# Fitting a minibinder to a strand and helix of a CoA hydrolase

The binder covers a patch of 1,4-dihydroxy-2-naphthoyl-CoA hydrolase from Bacteroides where a β-strand runs beside a helix. The strand offers backbone hydrogen bonds, while the helix presents hydrophobic side chains.

Target sequence: MGNLGIQYTYASSGRIEAVMPVDKRTRQPFGILHGGATLALAETVAGMGSILICEPDEIIVGMQVSGNHLSSAHEGDTVRAVGTIIHKGRSSHVWNVDVFTSTDKLISSIRVVNSVLKKK

Starting minibinder, 75 residues: EEEIEYDDKNTYKFETYEKIGGVDFPVTIVYDKDDNDLALYLRDADSSGLSPEDIFRLFKKYKKKLLKKIKKKKN

Here is the predicted structure of the unmutated complex.
């Protein structure tokens, strides 16, 4: 978490937002945000979203992360992730996470599936 | 230190400051009565955000506080 600089700016029962800087921790050699860092941002954000809405006796475990890289973000920018829950089931949550540049350009749209398990 | 604003429609809005690490963060809490949904966000998000631990703690804190207010209003 702290290694990528992810910080939260909004939370509700079906929406969560965070920002992440594009710097040496997250960039590719050409100063472009690493696609893997974008997927990690989405999984982290959706995970927090699920944790906030799950019951005290439930555990959230990531199941799947998939998405499309649509455009680029460059070193020096801060990207913003917007997670919106599209399915809240008893055993799974499905989130859509869109990632934007500081100028609101959509760079990735990612689907995250979390499994919901009961604590022992 | 809490500031409470009511929206005549179906929204309860709550503005306050939270001290984290010696710094005051301007936090807005909005409750949508129709959706029974709590939203929490920073009013000045461009300068900073909350750690995972702090967003979790504050979200749960205000969810509990709001539920107490709803119960009092029913009684």
């Amino acid at each position: 978490m702290g290694n990528l600089g992810i910080q939260y700016t909004y939370a509700s029962s079906g929406r969560i937002e965070a920002v992440m800087p594009v710097d040496k921790r997250t960039r590719q050699p050409f100063g472009i945000l690493h696609g893997g860092a974008t997927l990690a941002l989405a999984e982290t954000v959706a995970g927090m979203g699920s944790i906030l809405i799950c019951e005290p006796d439930e555990i959230i475990v990531g199941m799947q992360v998939s998405g499309n890289h649509l455009s680029s973000a460059h070193e020096g920018d801060t990207v913003r992730a917007v997670g919106t829950i599209i399915h809240k089931g008893r055993s799974s949550h499905v989130w859509n996470v869109d990632v934007f540049t500081s100028t609101d350009k959509l760079i990735s749209s990612i689907r995250v599936v979390n499994s919901v398990l009961k604590k022992k | 230190e809490e500031e409470i604003e009511y929206d005549d429609k179906n929204t309860y809005k709550f503005e306050t400051y939270e001290k984290i690490g010696g710094v005051d963060f301007p936090v807005t809490i909005v409750y949508d009565k129709d959706d029974n949904d709590l939203a929490l966000y920073l009013r000045d998000a461009d300068s900073s955000g909350l750690s995972p631990e702090d967003i979790f703690r504050l979200f749960k804190k205000y969810k509990k506080k709001l539920l107490k207010k709803i119960k009092k209003k029913k009684n």

Every structure and outcome here is a computer prediction, not a measurement.

At the start, L40 and L42 in the binder's fourth strand pair with the target's A11 and T9, and L50 in the following loop pairs with its Y8. The binder's first helix, through P52, I55, F56 and F59, covers the target's Y8, A11, M48, I51 and L52. All mutations are in the binder, and each candidate is compared with the baseline, the best design so far.

## 1. A39D/L40F

A39D/L40F is predicted to destabilize the complex. The binder's A39 rests against the target's Y10, whereas aspartate only grazes it, perhaps because a charge suits that aromatic neighbor poorly. F40 keeps the backbone bond to the target's A11, but the binder's K60 loses its hydrogen bond to the backbone of target L52. The starting design remains the baseline.

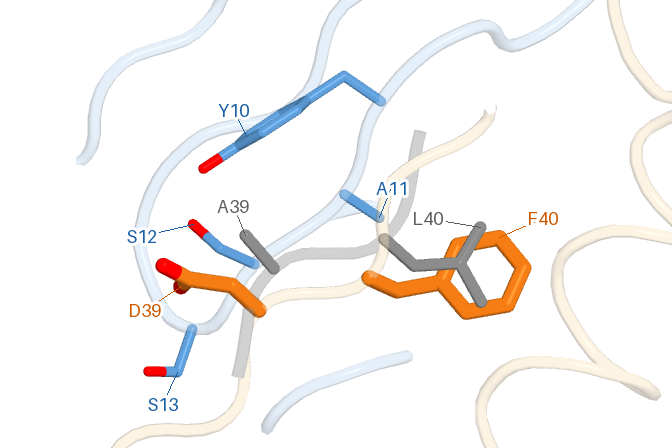
A39D/L40F near the target's Y10, A11, S12 and S13, with old side chains in gray, new ones in orange and target residues in blue. Here and below, any dashes link polar atoms that lie close in one sampled model; the discussion ignores those that don't recur across predictions.

## 2. D37E/P52Q/I55L/F59K

This candidate, D37E/P52Q/I55L/F59K, is predicted to destabilize the complex severely. No reliable binding arrangement emerges, so only the old contacts offer clues. The binder's F59 covers the target's A11, S12 and L52, and lysine would bring a charge into that largely nonpolar spot. Any of the other mutations could contribute, and none is kept.

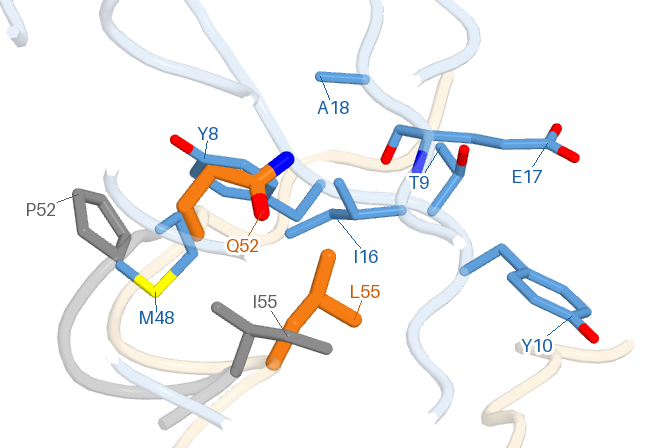
P52Q/I55L, overlaid on the baseline's pose, near the target's Y8, Y10, I16 and M48.

## 3. L38A/L40V/Y41L/K60A

With L38A/L40V/Y41L/K60A, a large destabilization is predicted, and the model cannot place the binder with confidence. Y41L removes the ring that lies against the target's Y10, while K60A removes the amine that can bond to the backbone of target L52. Smaller side chains at 38 and 40 may also unsettle the binder's strand. The baseline stands.

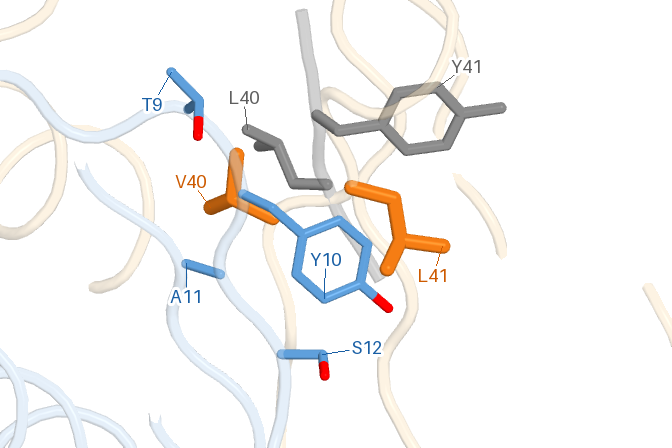
L40V/Y41L beside the target's T9, Y10, A11 and S12.

## 4. L40F/Y41F/G49A

L40F/Y41F/G49A is predicted to destabilize the complex sharply, leaving its geometry uncertain. Y41F retains a ring for the target's Y10 and removes only a hydroxyl. The binder's G49 hardly meets the target, but glycine can adopt backbone angles the loop may need. The old contacts do not identify a cause, and all three mutations are dropped.

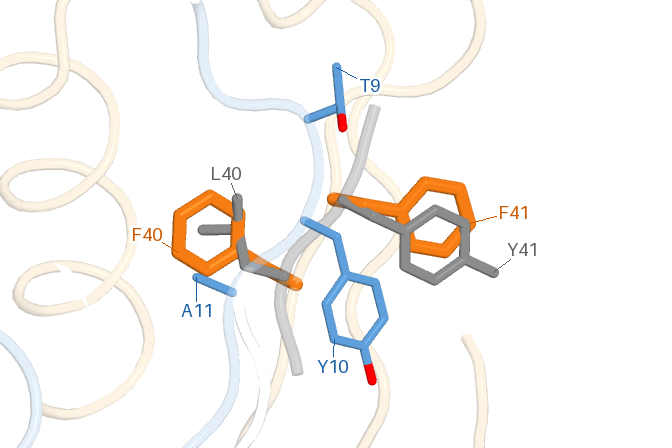
L40F/Y41F, superimposed on the baseline's pose, with the target's T9, Y10 and A11.

## 5. D37E/L38F

The pair D37E/L38F is predicted to destabilize the complex. At the tip of the interface, the binder's D37 hydrogen-bonds to the target's S13. The longer glutamate reaches the target's S12 and the backbone of S13 and G14, while F38 stays as peripheral as leucine. Extra polar contacts do not guarantee improvement, and these do not explain the decline. The baseline is unchanged.

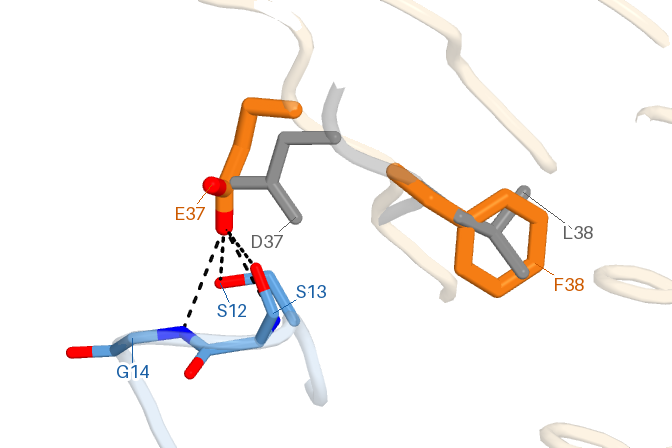
D37E/L38F near the target's S12, S13 and G14.

## 6. A39V/G49K

For A39V/G49K, the prediction is a strongly destabilized complex with no dependable pose. Valine adds a branch where the binder's A39 meets the target's Y10, possibly crowding the paired strands. Lysine replaces the flexible loop glycine near the target's Q7, Y8 and T9. Either could be responsible, and neither is retained.

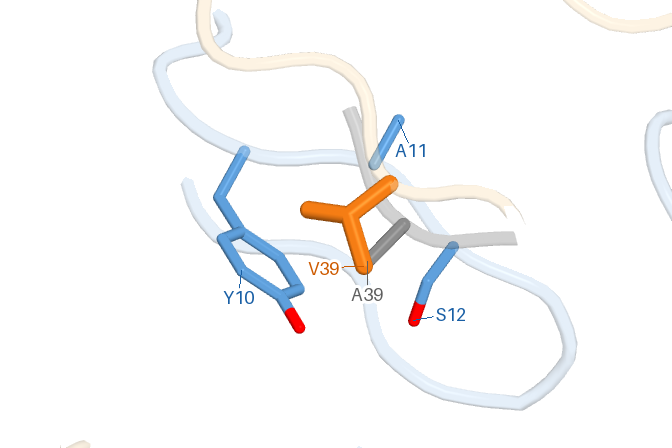
A39V next to the target's Y10, A11 and S12.

## 7. D37G/L50V/S51E

D37G/L50V/S51E is predicted to destabilize the complex greatly, and no trustworthy structure results. Glycine removes the binder carboxylate that bonds to the target's S13, and S51E puts a charge near its Y8. Valine at 50 could in principle preserve the bond to Y8, since that uses backbone atoms. The effects cannot be separated, and the candidate is discarded.

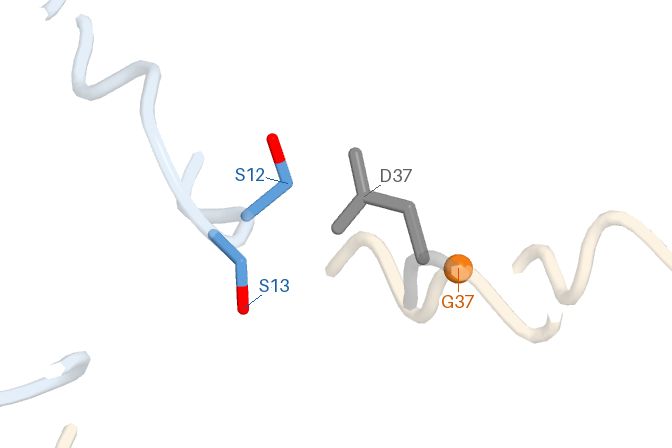
D37G beside the target's S12 and S13.

## 8. L38W/A39V

Combining L38W with A39V is predicted to destabilize the complex heavily. The binding mode is unresolved. The binder's L38 only skirts the target's A11 to S13, so tryptophan has little existing contact to build on. A39V again accompanies a large loss, hinting at limited room beside target Y10, although it is never tested alone. The starting design stays.

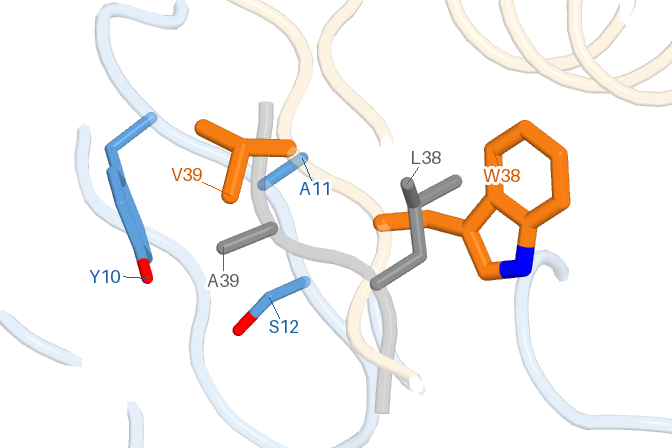
L38W/A39V near the target's Y10, A11 and S12.

## 9. L38I/A39L/A45E/G49E

L38I/A39L/A45E/G49E brings a large predicted destabilization, without a credible pose. Binder position 39 again grows beside the target's Y10, and the glycine at 49 is again replaced. A45E also swaps a methyl resting on the target's T9 for a carboxylate, which is costly to shield from water. Nothing is carried forward.

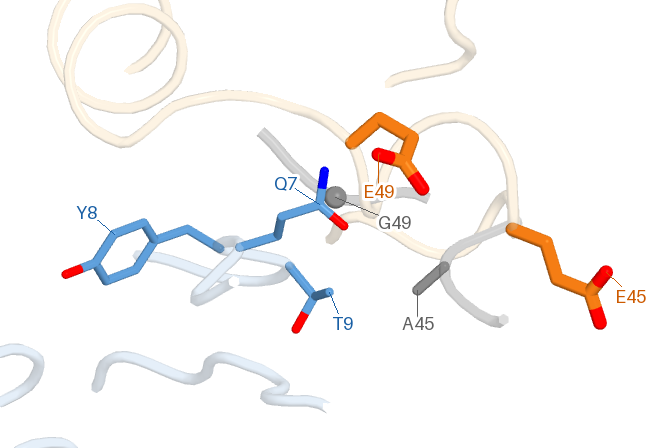
A45E/G49E, laid onto the baseline's pose, near the target's Q7, Y8 and T9.

## 10. E1S/L40M/L50V

E1S/L40M/L50V is predicted to stabilize the complex. The binder's M40 and V50 preserve the backbone bonds to the target's A11 and Y8, and its L42 now also nestles against target T9. Position 1 has no lasting target contact before or after. Flexible methionine and compact valine may let the strand settle more closely, though neither can be credited individually. This becomes the baseline.

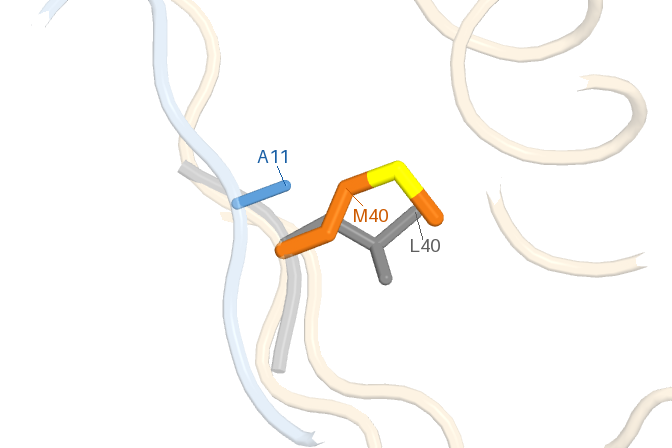
L40M beside the target's A11.

## 11. L38W/F59I

A steep destabilization is predicted for L38W/F59I, and the binder's placement becomes unreliable. Isoleucine is hydrophobic, but it may be too short to span the target's A11, S12 and L52 as the binder's F59 ring does. L38W also appears in the severe loss of candidate 8, so it remains a suspect. Both are set aside.

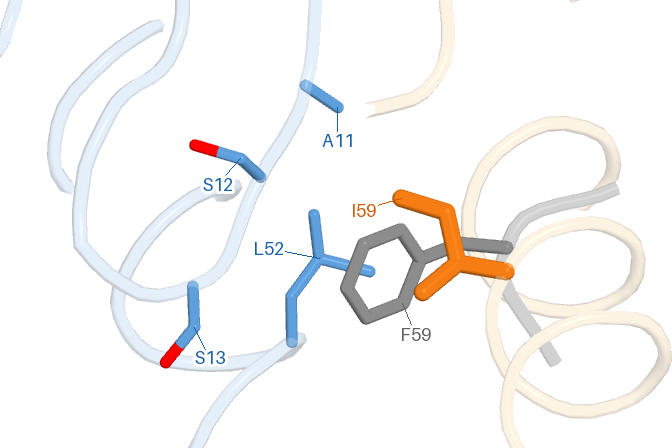
F59I near the target's A11, S12, S13 and L52.

## 12. P52A/F56Y

The mutations P52A/F56Y are predicted to stabilize the complex. In the binder's helix, alanine makes lighter contact with the target's Y8 than proline does, and just brushes its M48. Tyrosine keeps phenylalanine's contacts with target I51 and L52. Alanine favors helices and a hydroxyl suits a partly exposed ring, but the contacts show no clear source for the gain. Both join the baseline.

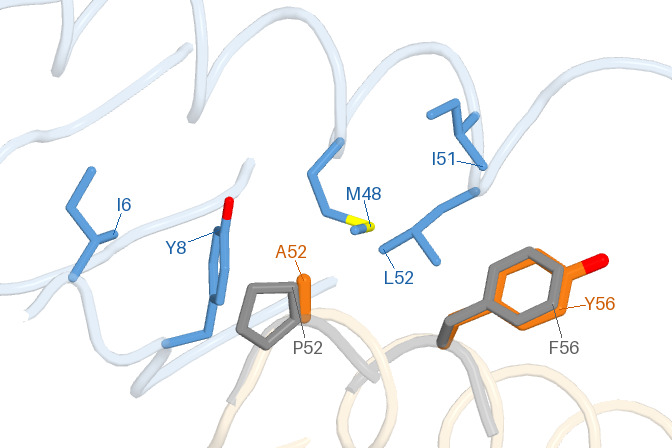
P52A/F56Y among the target's I6, Y8, M48, I51 and L52.

## 13. V50F/A52F

V50F/A52F is predicted to destabilize the complex substantially. The binder's F50 still makes the backbone bond to the target's Y8, and F52 now leans on target M48 and I51. However, the binder's L42 loses its packing with target T9. Two large rings may prop the partners apart, outweighing the new hydrophobic contact. The baseline holds.

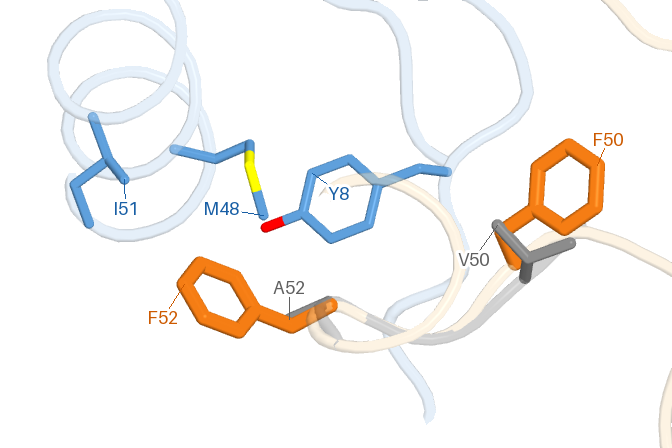
V50F/A52F beside the target's Y8, M48 and I51.

## 14. L38F/A39G/L42V/I55L

Together, L38F/A39G/L42V/I55L are predicted to stabilize the complex. The binder's L55 keeps isoleucine's contacts with the target's Y8, A11 and M48, and reaches its L52 too. Binder V42 preserves the pairing with target T9, F38 stays peripheral, and G39 gives up close contact with target Y10.

Elsewhere, the binder's R43 settles against target T9 and its A52 against target Y8 and M48, while its D37 loses a bond to the S13 backbone of the target. Closer nonpolar packing plausibly outweighs that loss. All four mutations enter the baseline, including L38F and I55L, which appear in earlier losses with different partners.

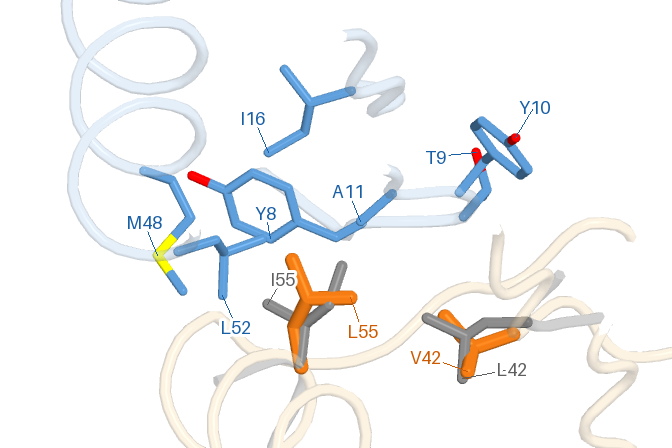
L42V/I55L with the target's Y8, T9, A11, M48 and L52.

## 15. S47A/L55W

S47A/L55W is predicted to destabilize the complex. The binder's W55 lies along the target's Y8 to A11 and bonds to the Y8 backbone, but gives up leucine's contacts with target M48 and L52. Binder V50 loses its own bond to Y8, and V42 and R43 lose their packing with target T9.

Binder A47 remains marginal, and gains by binder D37 and S48 do not compensate. The bulky indole probably disturbs the strand pairing. Neither mutation is kept.

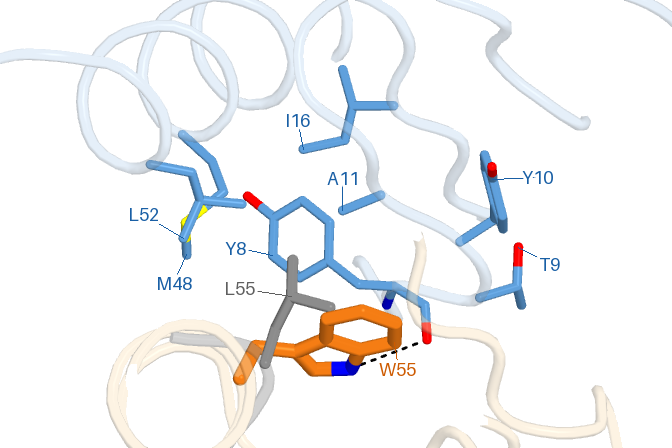
L55W among the target's Y8, T9, Y10, A11, M48 and L52.

## 16. R43M/S51A/F59Y

R43M/S51A/F59Y is predicted to leave the stability of the complex about the same. The binder's M43 meets the target's T9 as arginine does, suggesting that this contact needs no charge. Y59 covers the same target residues as phenylalanine: A11, S12 and L52. Binder A51 stays at the fringe, and binder A52 loses contact with target M48. The baseline is retained.

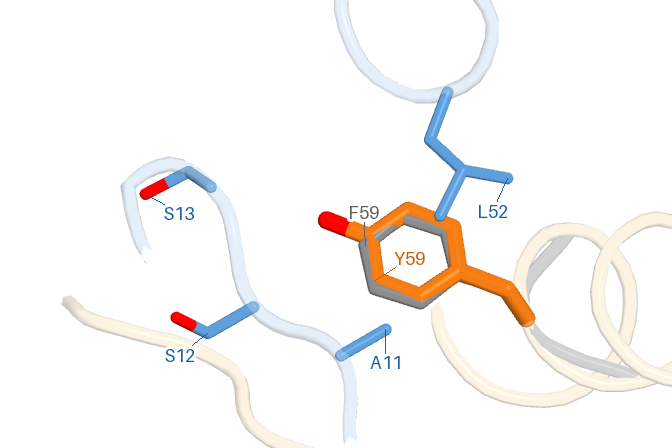
F59Y near the target's A11, S12, S13 and L52.

## 17. A52G/L55Q/F59K

With A52G/L55Q/F59K, the complex is predicted to be far less stable, and no convincing pose is found. All three binder positions contribute nonpolar surface against the target's Y8, A11, M48 or L52. Glycine removes a methyl and tends to weaken helices, while glutamine and lysine add polar groups. The hydrophobic face probably gives way, and the candidate is dropped.

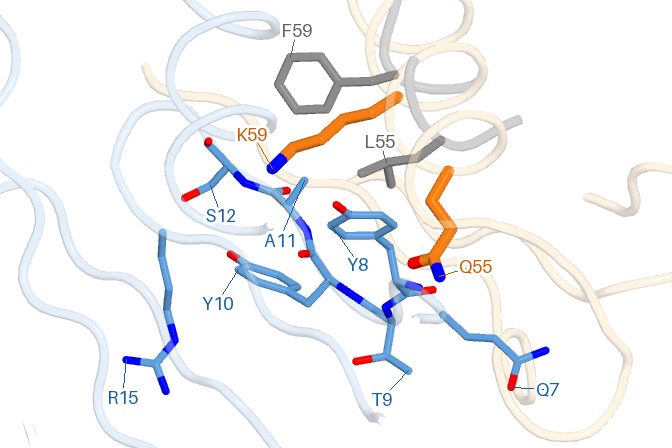
L55Q/F59K, overlaid on the baseline's pose, along the target's strand from Q7 to S12.

## 18. D37R/F59Y/K60E

No appreciable change in stability is predicted for D37R/F59Y/K60E. The binder's R37 and Y59 each gain a hydrogen bond to the backbone of target S13, while E60 cannot donate the bond lysine makes to target L52. The binder's helix also sheds some packing with target M48 and L52. Gains and losses appear to cancel, so the baseline stays.

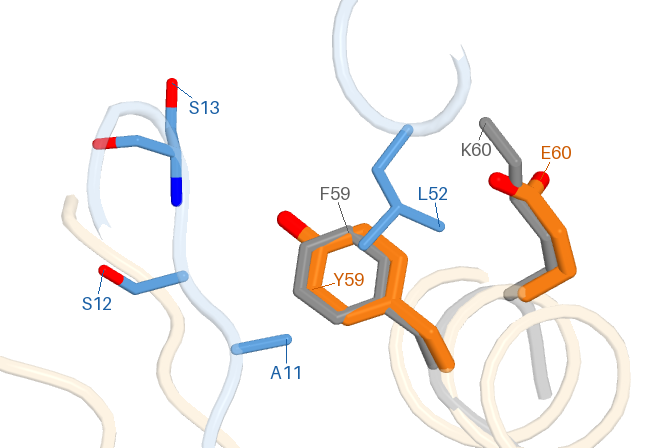
F59Y/K60E beside the target's A11, S12, S13 and L52.

## 19. V50P/F59S/K60W

V50P/F59S/K60W is predicted to destabilize the complex drastically. The binder shifts, and P50, which lacks an amide hydrogen, loses the backbone bond to the target's Y8. S59 scarcely reaches target A11, and W60 has no stable target contact. Binder L55 pulls away from target A11 and M48, and binder R43 from target T9. New bonds from binder D37 to target S12 and S13 do not make up for this, and the mutations are discarded.

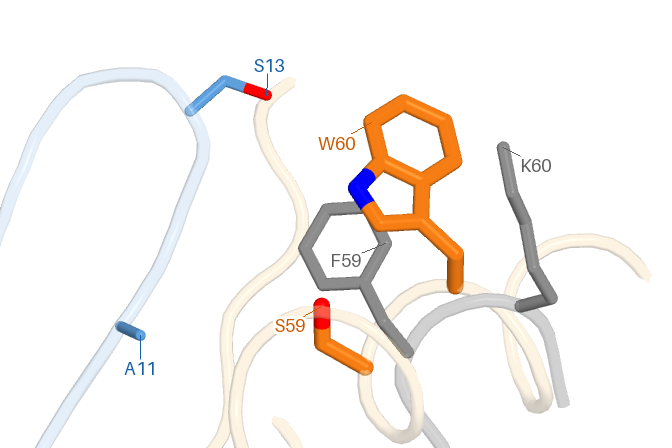
F59S/K60W near the target's A11 and S13, with the baseline binder laid onto the new pose.

## The best design and what the target wants

Candidate 14 is the best overall, carrying E1S/L38F/A39G/L40M/L42V/L50V/P52A/I55L/F56Y. It is predicted to form a much more stable complex than the starting design, with a confidently modelled interface.

Final sequence: SEEIEYDDKNTYKFETYEKIGGVDFPVTIVYDKDDNDFGMYVRDADSSGVSAEDLYRLFKKYKKKLLKKIKKKKN

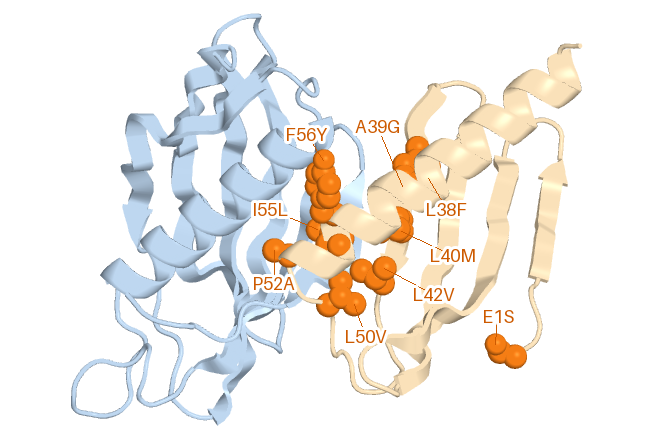
The whole final complex, with the target in pale blue, the binder in pale orange and side chains that differ from the start as orange spheres.

The predictions favor a binder that pairs with the target's strand while covering the neighboring hydrophobic patch. Binder positions 40, 42 and 50 supply backbone bonds to the target's A11, T9 and Y8, with methionine, valine and valine in the best design. Binder Y41 lies against target Y10, and either arginine or methionine at 43 can rest on target T9.

On the binder's helix, the favored pattern is a small alanine at 52, leucine at 55 and aromatic rings at 56 and 59. Together they cover the target's Y8, A11, M48, I51 and L52. Binder K60 adds a bond to that L52 backbone, though its loss can apparently be offset. Extra hydrogen bonds near target S12 and S13 bring no evident advantage.

Because mutations come in groups, the cautions are inferences. The predictions argue against anything larger than alanine at binder position 39, replacing Y41 or G49, proline at 50, bulky rings at 50, 52 or 55, a polar side chain at 55, and giving up the aromatic ring at 59.